Designing a minibinder against the antirestriction protein ArdA

The surface that the binder covers on ArdA, an antirestriction protein from Alphaproteobacteria, comprises an exposed strand edge, a largely hydrophobic helix face and neighbouring loops that carry some acidic side chains. The binder is a 69-residue minibinder with three helices and a short strand. All structures here, and all changes in binding, come from computation rather than experiment.

Target sequence, which may be one domain of the protein: MGQFSVTIYGATGSVLSDNQHRVIIAVGECGYTFEDSTQPSDFDLDIHHFDTMRDFAEHFVDEGLFGDIPERLQFYLDYDAIARDLAHDYSEAEVAGTRLIYRCA

Starting binder sequence: MSEFEERMRRLLEQIKAAKARGSENFEALKIIAAALAKRHLKQHPEPSESFIELMKEFKEVGVKITRNQ

Predicted complex (target, then binder):
Amino acid sequence: MGQFSVTIYGATGSVLSDNQHRVIIAVGECGYTFEDSTQPSDFDLDIHHFDTMRDFAEHFVDEGLFGDIPERLQFYLDYDAIARDLAHDYSEAEVAGTRLIYRCA
Amino acid sequence: MSEFEERMRRLLEQIKAAKARGSENFEALKIIAAALAKRHLKQHPEPSESFIELMKEFKEVGVKITRNQ
Repeated sequence: MGQFSVTIYGATGSVLSDNQHRVIIAVGECGYTFEDSTQPSDFDLDIHHFDTMRDFAEHFVDEGLFGDIPERLQFYLDYDAIARDLAHDYSEAEVAGTRLIYRCA
Repeated sequence: MSEFEERMRRLLEQIKAAKARGSENFEALKIIAAALAKRHLKQHPEPSESFIELMKEFKEVGVKITRNQ
């Protein structure tokens, strides 16, 4: 059987920086090319640190990104449905033990 | 040359450049390369000779393929 393993030597066990997470998502998921003049902030990439799309949906509402919703009506919102709708544009990833939600430009 | 192999070759040049200038992105780019290689090997249990030759070039930057014993 022709099985292979892929290893990284020189790898660190330390927590990756926000800029490193951004590079990994931009290049690995969004197809960007990283050049000498490119800053991680220059990528047109939306990244959030949430464990699930449901958590992201709750924050999306709390931040007013659907507009002002009276607080008493928020009790009736179907957050699972909102999360499913957001999943048309956003994706979940895990990088070095950190859960991320992102949208490529 | 496949589109995947062209992407990997461009990534290799980016890793070499990041290493040469001491960029903090060097480790992130190695993780990307390893992940892409793992995915390719899962999809192609008998990888092409051109892929194997390309991955030998990645050894210089700390990403290598090892045949399971």

At the start, the binder's strand pairs with the target's edge strand around S5 and T7. The binder's second helix lies across the target's F4, V6 and I8 and its helical V23, I24 and V27, while the first helix reaches the target's F34 and D36. Substitutions always refer to the binder, and each variant is built on the best design so far.

1. The Q14N variant is predicted to associate with the target about as readily as the starting design. In the binder's first helix, Q14 hydrogen-bonds to the backbone of the target's F34 and rests against that residue. Asparagine offers the same amide on a shorter side chain and does both jobs, which probably explains the tie. The starting design stays.

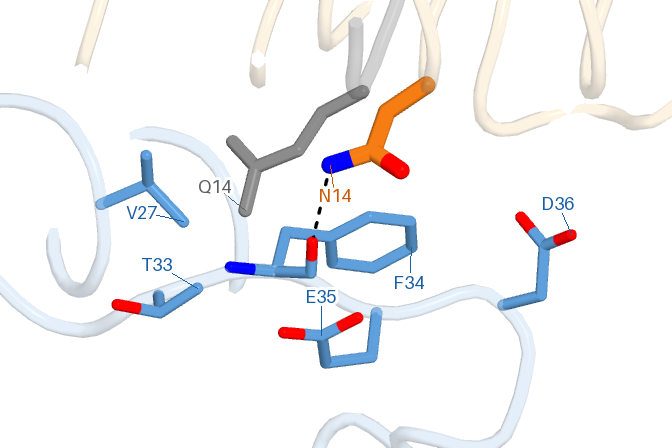
Q14N beside the target's F34, E35 and D36, with the old side chain in gray, the new one in orange and target residues in blue. Here and below, any dashes link polar atoms that lie close in one sampled model; the text goes by what most predictions agree on, which may be fewer bonds.

2. Were the binder to take on I32M, A37V and L41F, the predicted result would be weaker binding. All three lie in the second helix, where I32 touches the target's V23, I24 and V27, A37 its V6, and L41 its F4. No reliable bound structure emerges for the variant. Longer or bulkier side chains may crowd this face, but none can be blamed individually, and all are dropped.

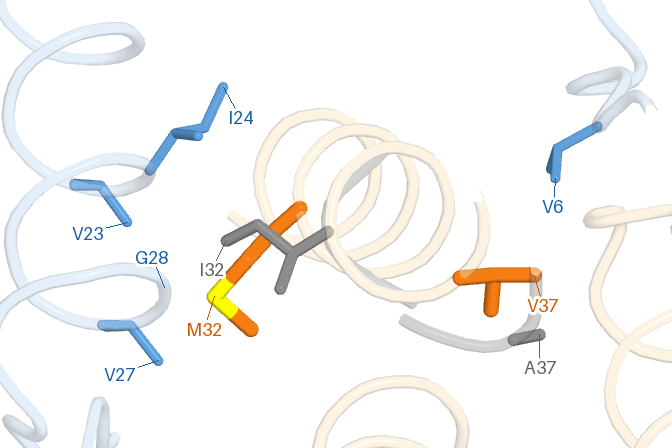
I32M and A37V with the target's V6, V23, I24, V27 and G28.

3. Introduce N25V and K59E, and you get essentially no shift in predicted binding. Valine at position 25, in the second helix, leans on the target's F34 just as asparagine does, reaching nothing new. In the third helix, the backbone hydrogen bond from K59 to the target's Y9 disappears, and E59 finds no lasting partner. The effects may be small or may cancel. Neither substitution is kept.

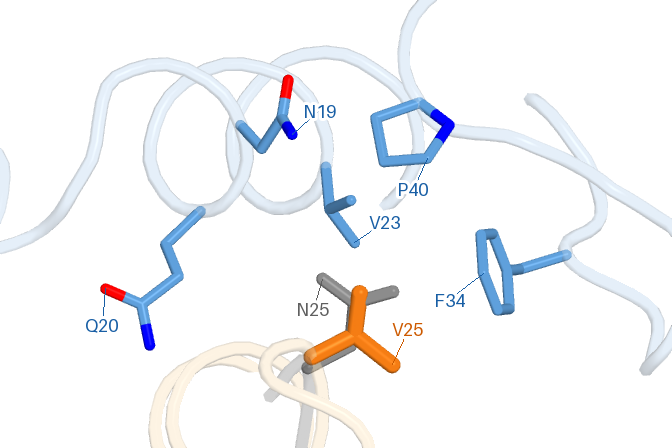
N25V with the target's N19, Q20, V23, F34 and P40.

4. For the K30M variant, computed binding shows a loss relative to the best design so far. K30, in the second helix, lies against the target's I8 and hydrogen-bonds to the backbone of its Y9. Methionine resembles the greasy stem of lysine but lacks its amino group. That may matter in this particular design, though without a dependable model of the complex the cause remains open. Lysine stays.

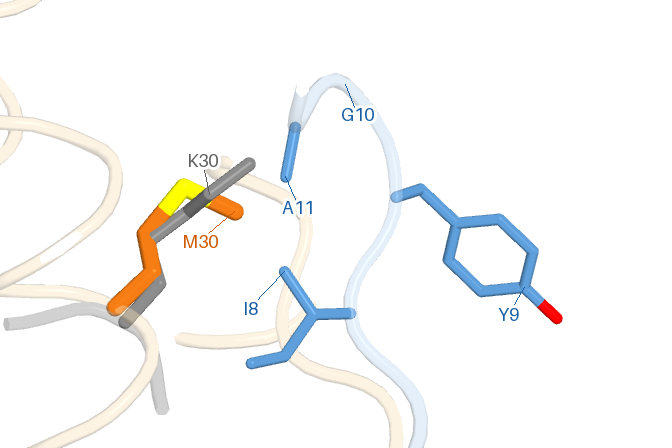
K30M near the target's I8, Y9, G10 and A11.

5. The variant with I32V and K64E is predicted to associate far more readily than the best design so far. The smaller V32 keeps contact with the target's I24 and V27 and lets go of V23. On the binder's strand, E64 preserves the backbone pairing with the target's T7 and the packing on Y9, and adds a hydrogen bond to that tyrosine. Elsewhere, the binder's R39 gains a salt bridge to the target's E29. A closer fit between helices and a good acceptor for the tyrosine are both plausible causes, and they cannot be separated here. Both substitutions are carried forward.

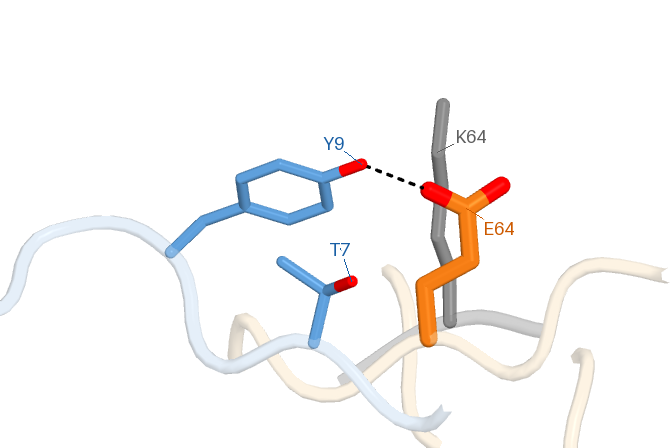
K64E opposite the target's T7 and Y9.

6. With K30F and A37M, the binder would be expected to suffer a large loss of binding. Beforehand, K30 contacts the target's I8 and Y9, while A37 only grazes its V6. Afterwards, the complex cannot be modelled with confidence. A rigid ring and a long side chain may be hard to fit between the binder's helix and the target's strand, but this is conjecture. Both are discarded.

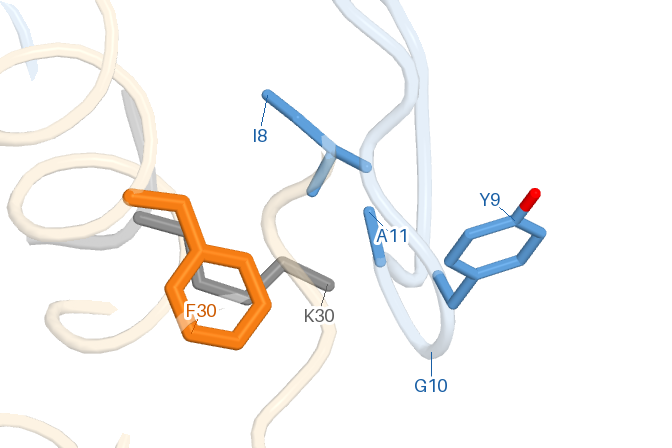
K30F alongside the target's I8, Y9, G10 and A11.

7. Make the substitution N25L, and predicted binding improves. Asparagine touches only the target's F34, whereas leucine spans V23, F34 and P40. Leucine extends farther than the valine tried earlier, so it probably fills this hydrophobic patch better. Other contacts shift too: the binder's Q14 and R39 gain hydrogen bonds to the target's D36 and G28 backbone, respectively, while R21 loses its salt bridge to the target's D36 and A28 leaves the target's V23. This becomes the best design so far.

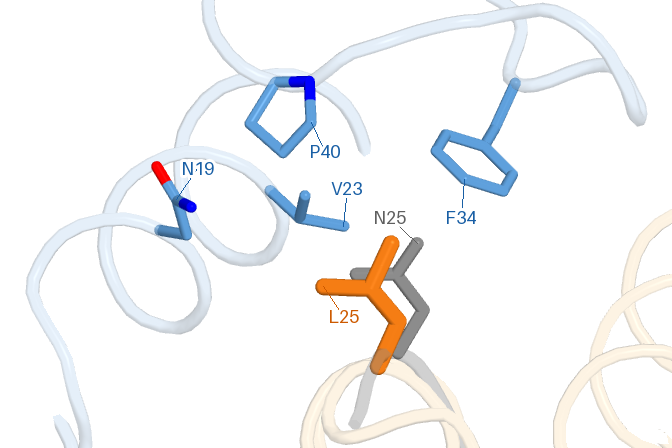
N25L among the target's N19, V23, F34 and P40.

8. When A28F, V32I and E64D are examined together, the result is a large predicted loss. A28, in the second helix, sits against the target's Q20 and I24. Phenylalanine keeps Q20 but trades I24 for V23 and F34, and I32 trades the target's V27 for V23. D64 preserves the contacts of glutamate, while the binder's Q14 loses its hold on the target's F34, E35 and D36. Added bulk on the second helix may be displacing the first, although no single substitution is isolated. None is retained.

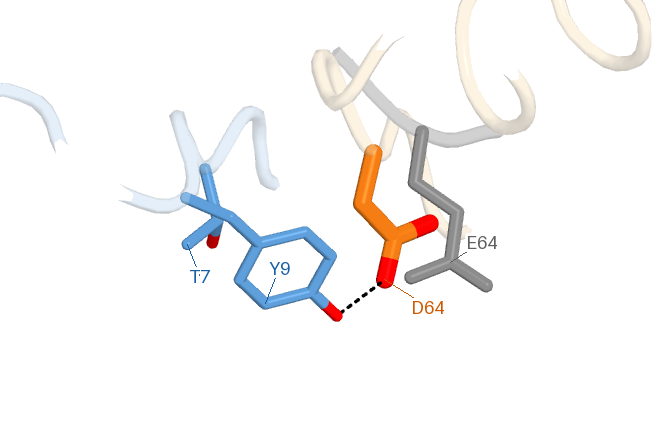
E64D beside the target's T7 and Y9.

9. The variant combining L25Y, V32I and E64K is predicted to associate less readily than the best design so far. Tyrosine keeps the partners of leucine and adds the target's N19 and Q20. The other substitutions restore starting residues: I32 regains the target's V23, and K64 lacks the hydrogen bond that glutamate makes to its Y9. The binder's A37 and K59 recover their original contacts, but Q14 again loses the target's loop. Undoing the earlier successful pair could account for the decline, so tyrosine cannot be judged on its own. The variant is set aside.

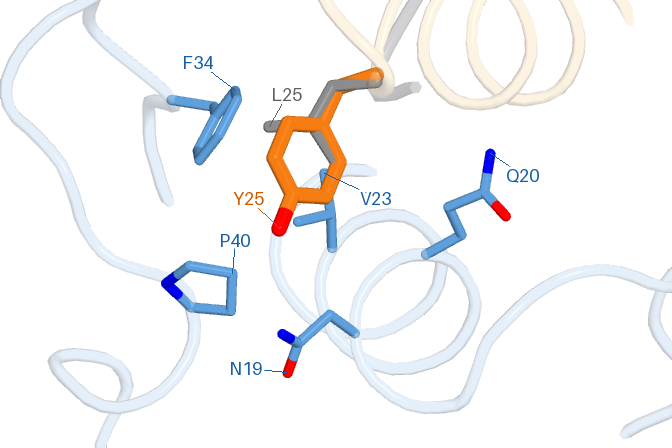
L25Y with the target's N19, Q20, V23, F34 and P40.

10. Adopting E27V and A28M would be expected to weaken binding greatly. The binder's E27, in the second helix, brushes target residues including A11, L16 and Q20, and valine makes no stable contact in its place. M28, like F28, reaches the target's V23 and gives up I24. The binder's R21 regains its salt bridge to the target's D36, but Q14 loses its loop contacts. This second loss with a large residue at position 28 suggests that space there is tight, though E27V may contribute. Both are dropped.

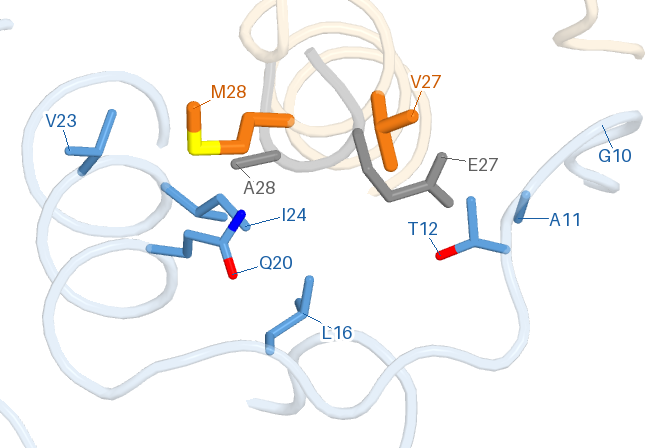
A28M and E27V with the target's A11, L16, Q20, V23 and I24.

11. Introduce L36Q, and what you get is a decline in predicted binding. The binder's L36, in the second helix, makes only glancing contact with the target's G28. Glutamine hydrogen-bonds to that glycine's backbone, but the binder's R7 and R39 lose their bonds to the target's backbone at V27 and G28. The new amide may compete with the arginines for this stretch, so a new hydrogen bond need not be a net gain. Leucine stays.

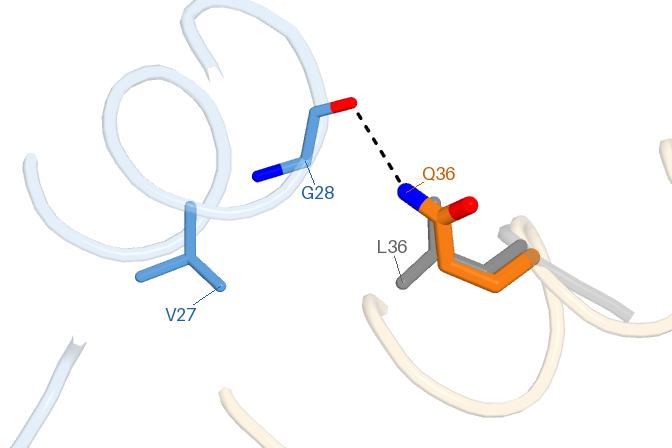
L36Q next to the target's V27 and G28.

12. For the T66K variant, computed binding is about level with the best design so far. Position 66 of the binder's strand pairs with the target's S5 through the backbone, before and after. That bond does not involve the side chain, which probably explains the tolerance. The substitution is not adopted here.

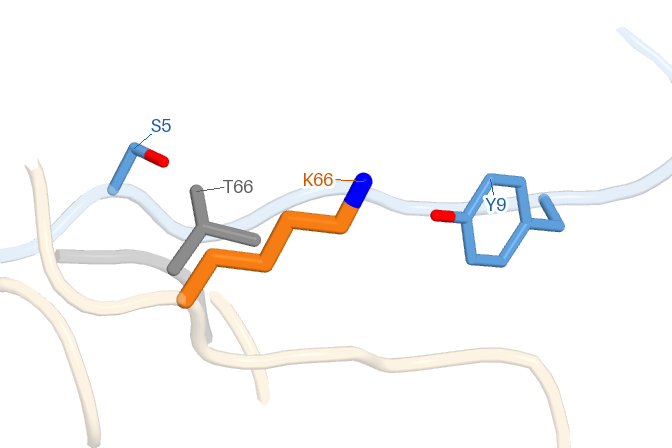
T66K with the target's S5 and Y9.

13. The variant carrying Q14N, F26A and T66K is predicted to associate more readily than the best design so far. N14 stays against the target's F34 and bonds to its backbone, giving up the contacts of Q14 with E35 and D36. The binder's R21 recovers its salt bridge to the target's D36, and the binder's A28 and V32 add packing on the target's V23 and G28, respectively. K66 keeps the strand pairing. Position 26, in the second helix, has no persistent target contact as either residue. Q14N and T66K are each neutral alone, Q14N in the starting design, so F26A may help the helices settle, or the combination may be what matters. All three are carried forward.

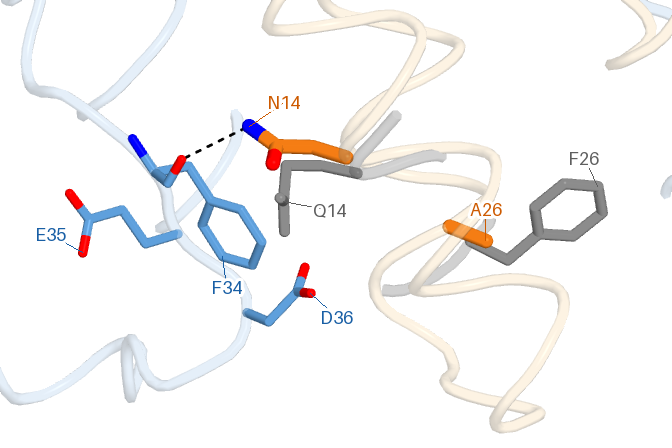
Q14N and F26A with the target's F34, E35 and D36.

14. Were the binder to acquire K30M and K56A, predicted binding would hardly change. M30 keeps the packing on the target's I8 but loses the hydrogen bond to its Y9 backbone. Position 56, in the third helix, has no steady partner before or after. The contrast with variant 4 suggests that the cost of K30M depends on the rest of the binder, possibly including K56A. Neither is kept.

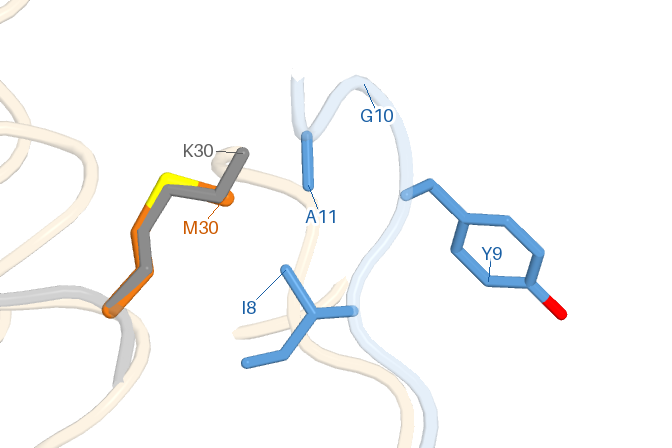
K30M beside the target's I8, Y9, G10 and A11.

15. Bring in R21K, K30M and K56A, and predicted binding stays about the same. Positions 30 and 56 behave as in the preceding variant. In the first helix, K21 preserves the salt bridge of arginine to the target's D36 and adds a hydrogen bond to that residue's backbone. Either positive side chain appears to serve. The best design so far is unchanged.

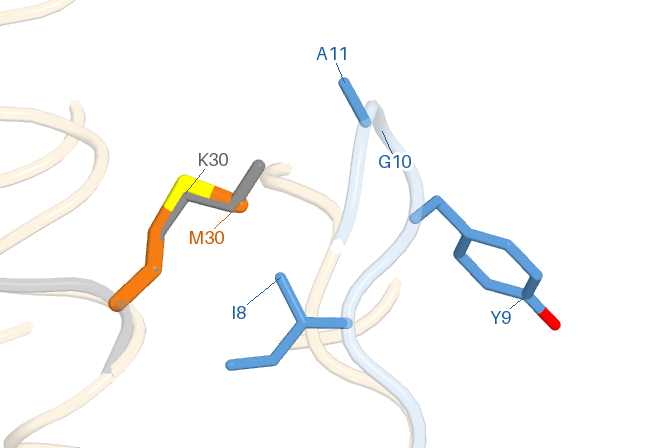
K30M with the target's loop residues Y9, G10 and A11 and the adjoining I8.

16. The K38E variant is examined for binding, and the computed result is near parity with the best design so far. Lysine and glutamate at this second-helix position both rest on the target's V6. The contact probably uses the hydrocarbon stem that they share, leaving the charge unimportant. Lysine is retained.

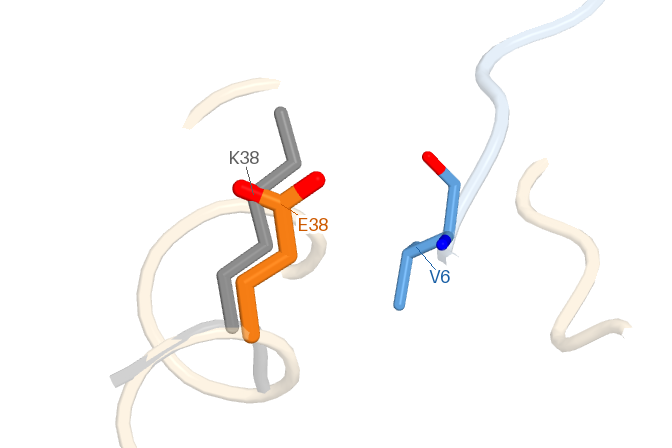
K38E beside the target's V6.

The best design overall is variant 13, which carries Q14N, N25L, F26A, I32V, K64E and T66K. It is predicted to bind far better than the starting design, and its interface is modelled with confidence.

Final binder sequence: MSEFEERMRRLLENIKAAKARGSELAEALKIVAAALAKRHLKQHPEPSESFIELMKEFKEVGVEIKRNQ

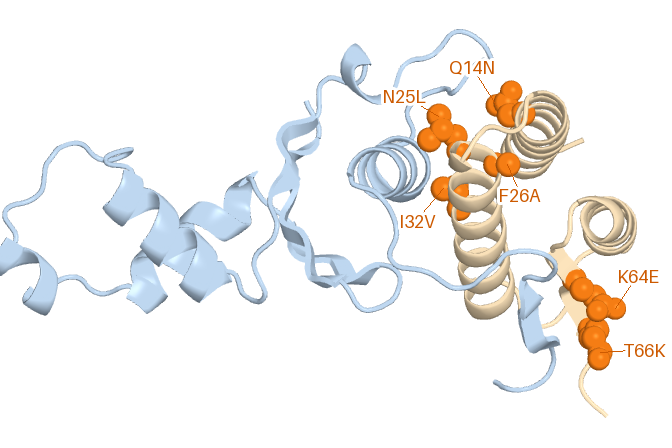
The whole final complex, with the target in pale blue, the binder in pale orange and the side chains that differ from the start as orange spheres.

Against this target, the predictions favor a binder that pairs a strand with the target's edge and lays a compact hydrophobic helix beside it. Binder positions 62, 64, 66 and 68 supply the backbone pairing. Glutamate is favored at 64, facing the target's Y9, while 66 accepts threonine or lysine. On the helix, the favored residues are leucine at 25 for the target's V23, F34 and P40, alanine at 28, and valine at 32 against the target's I24 and V27. The evidence for positions 28, 32 and 64 comes from combined substitutions, as does that for alanine at 26. The binder's I31, L41 and I65 supply further hydrophobic packing, though none is tested alone.

Around this core, the models favor an amide at binder position 14 near the target's F34, a positive residue at 21 for its D36, and arginines at 7 and 39 for its V27 backbone and E29. Lysine is the safer choice at 30, and 38 tolerates either charge. The predictions argue against glutamine at 36 and, with less certainty about individual positions, against added bulk at 28, 32 and 37 or an aromatic ring at 30.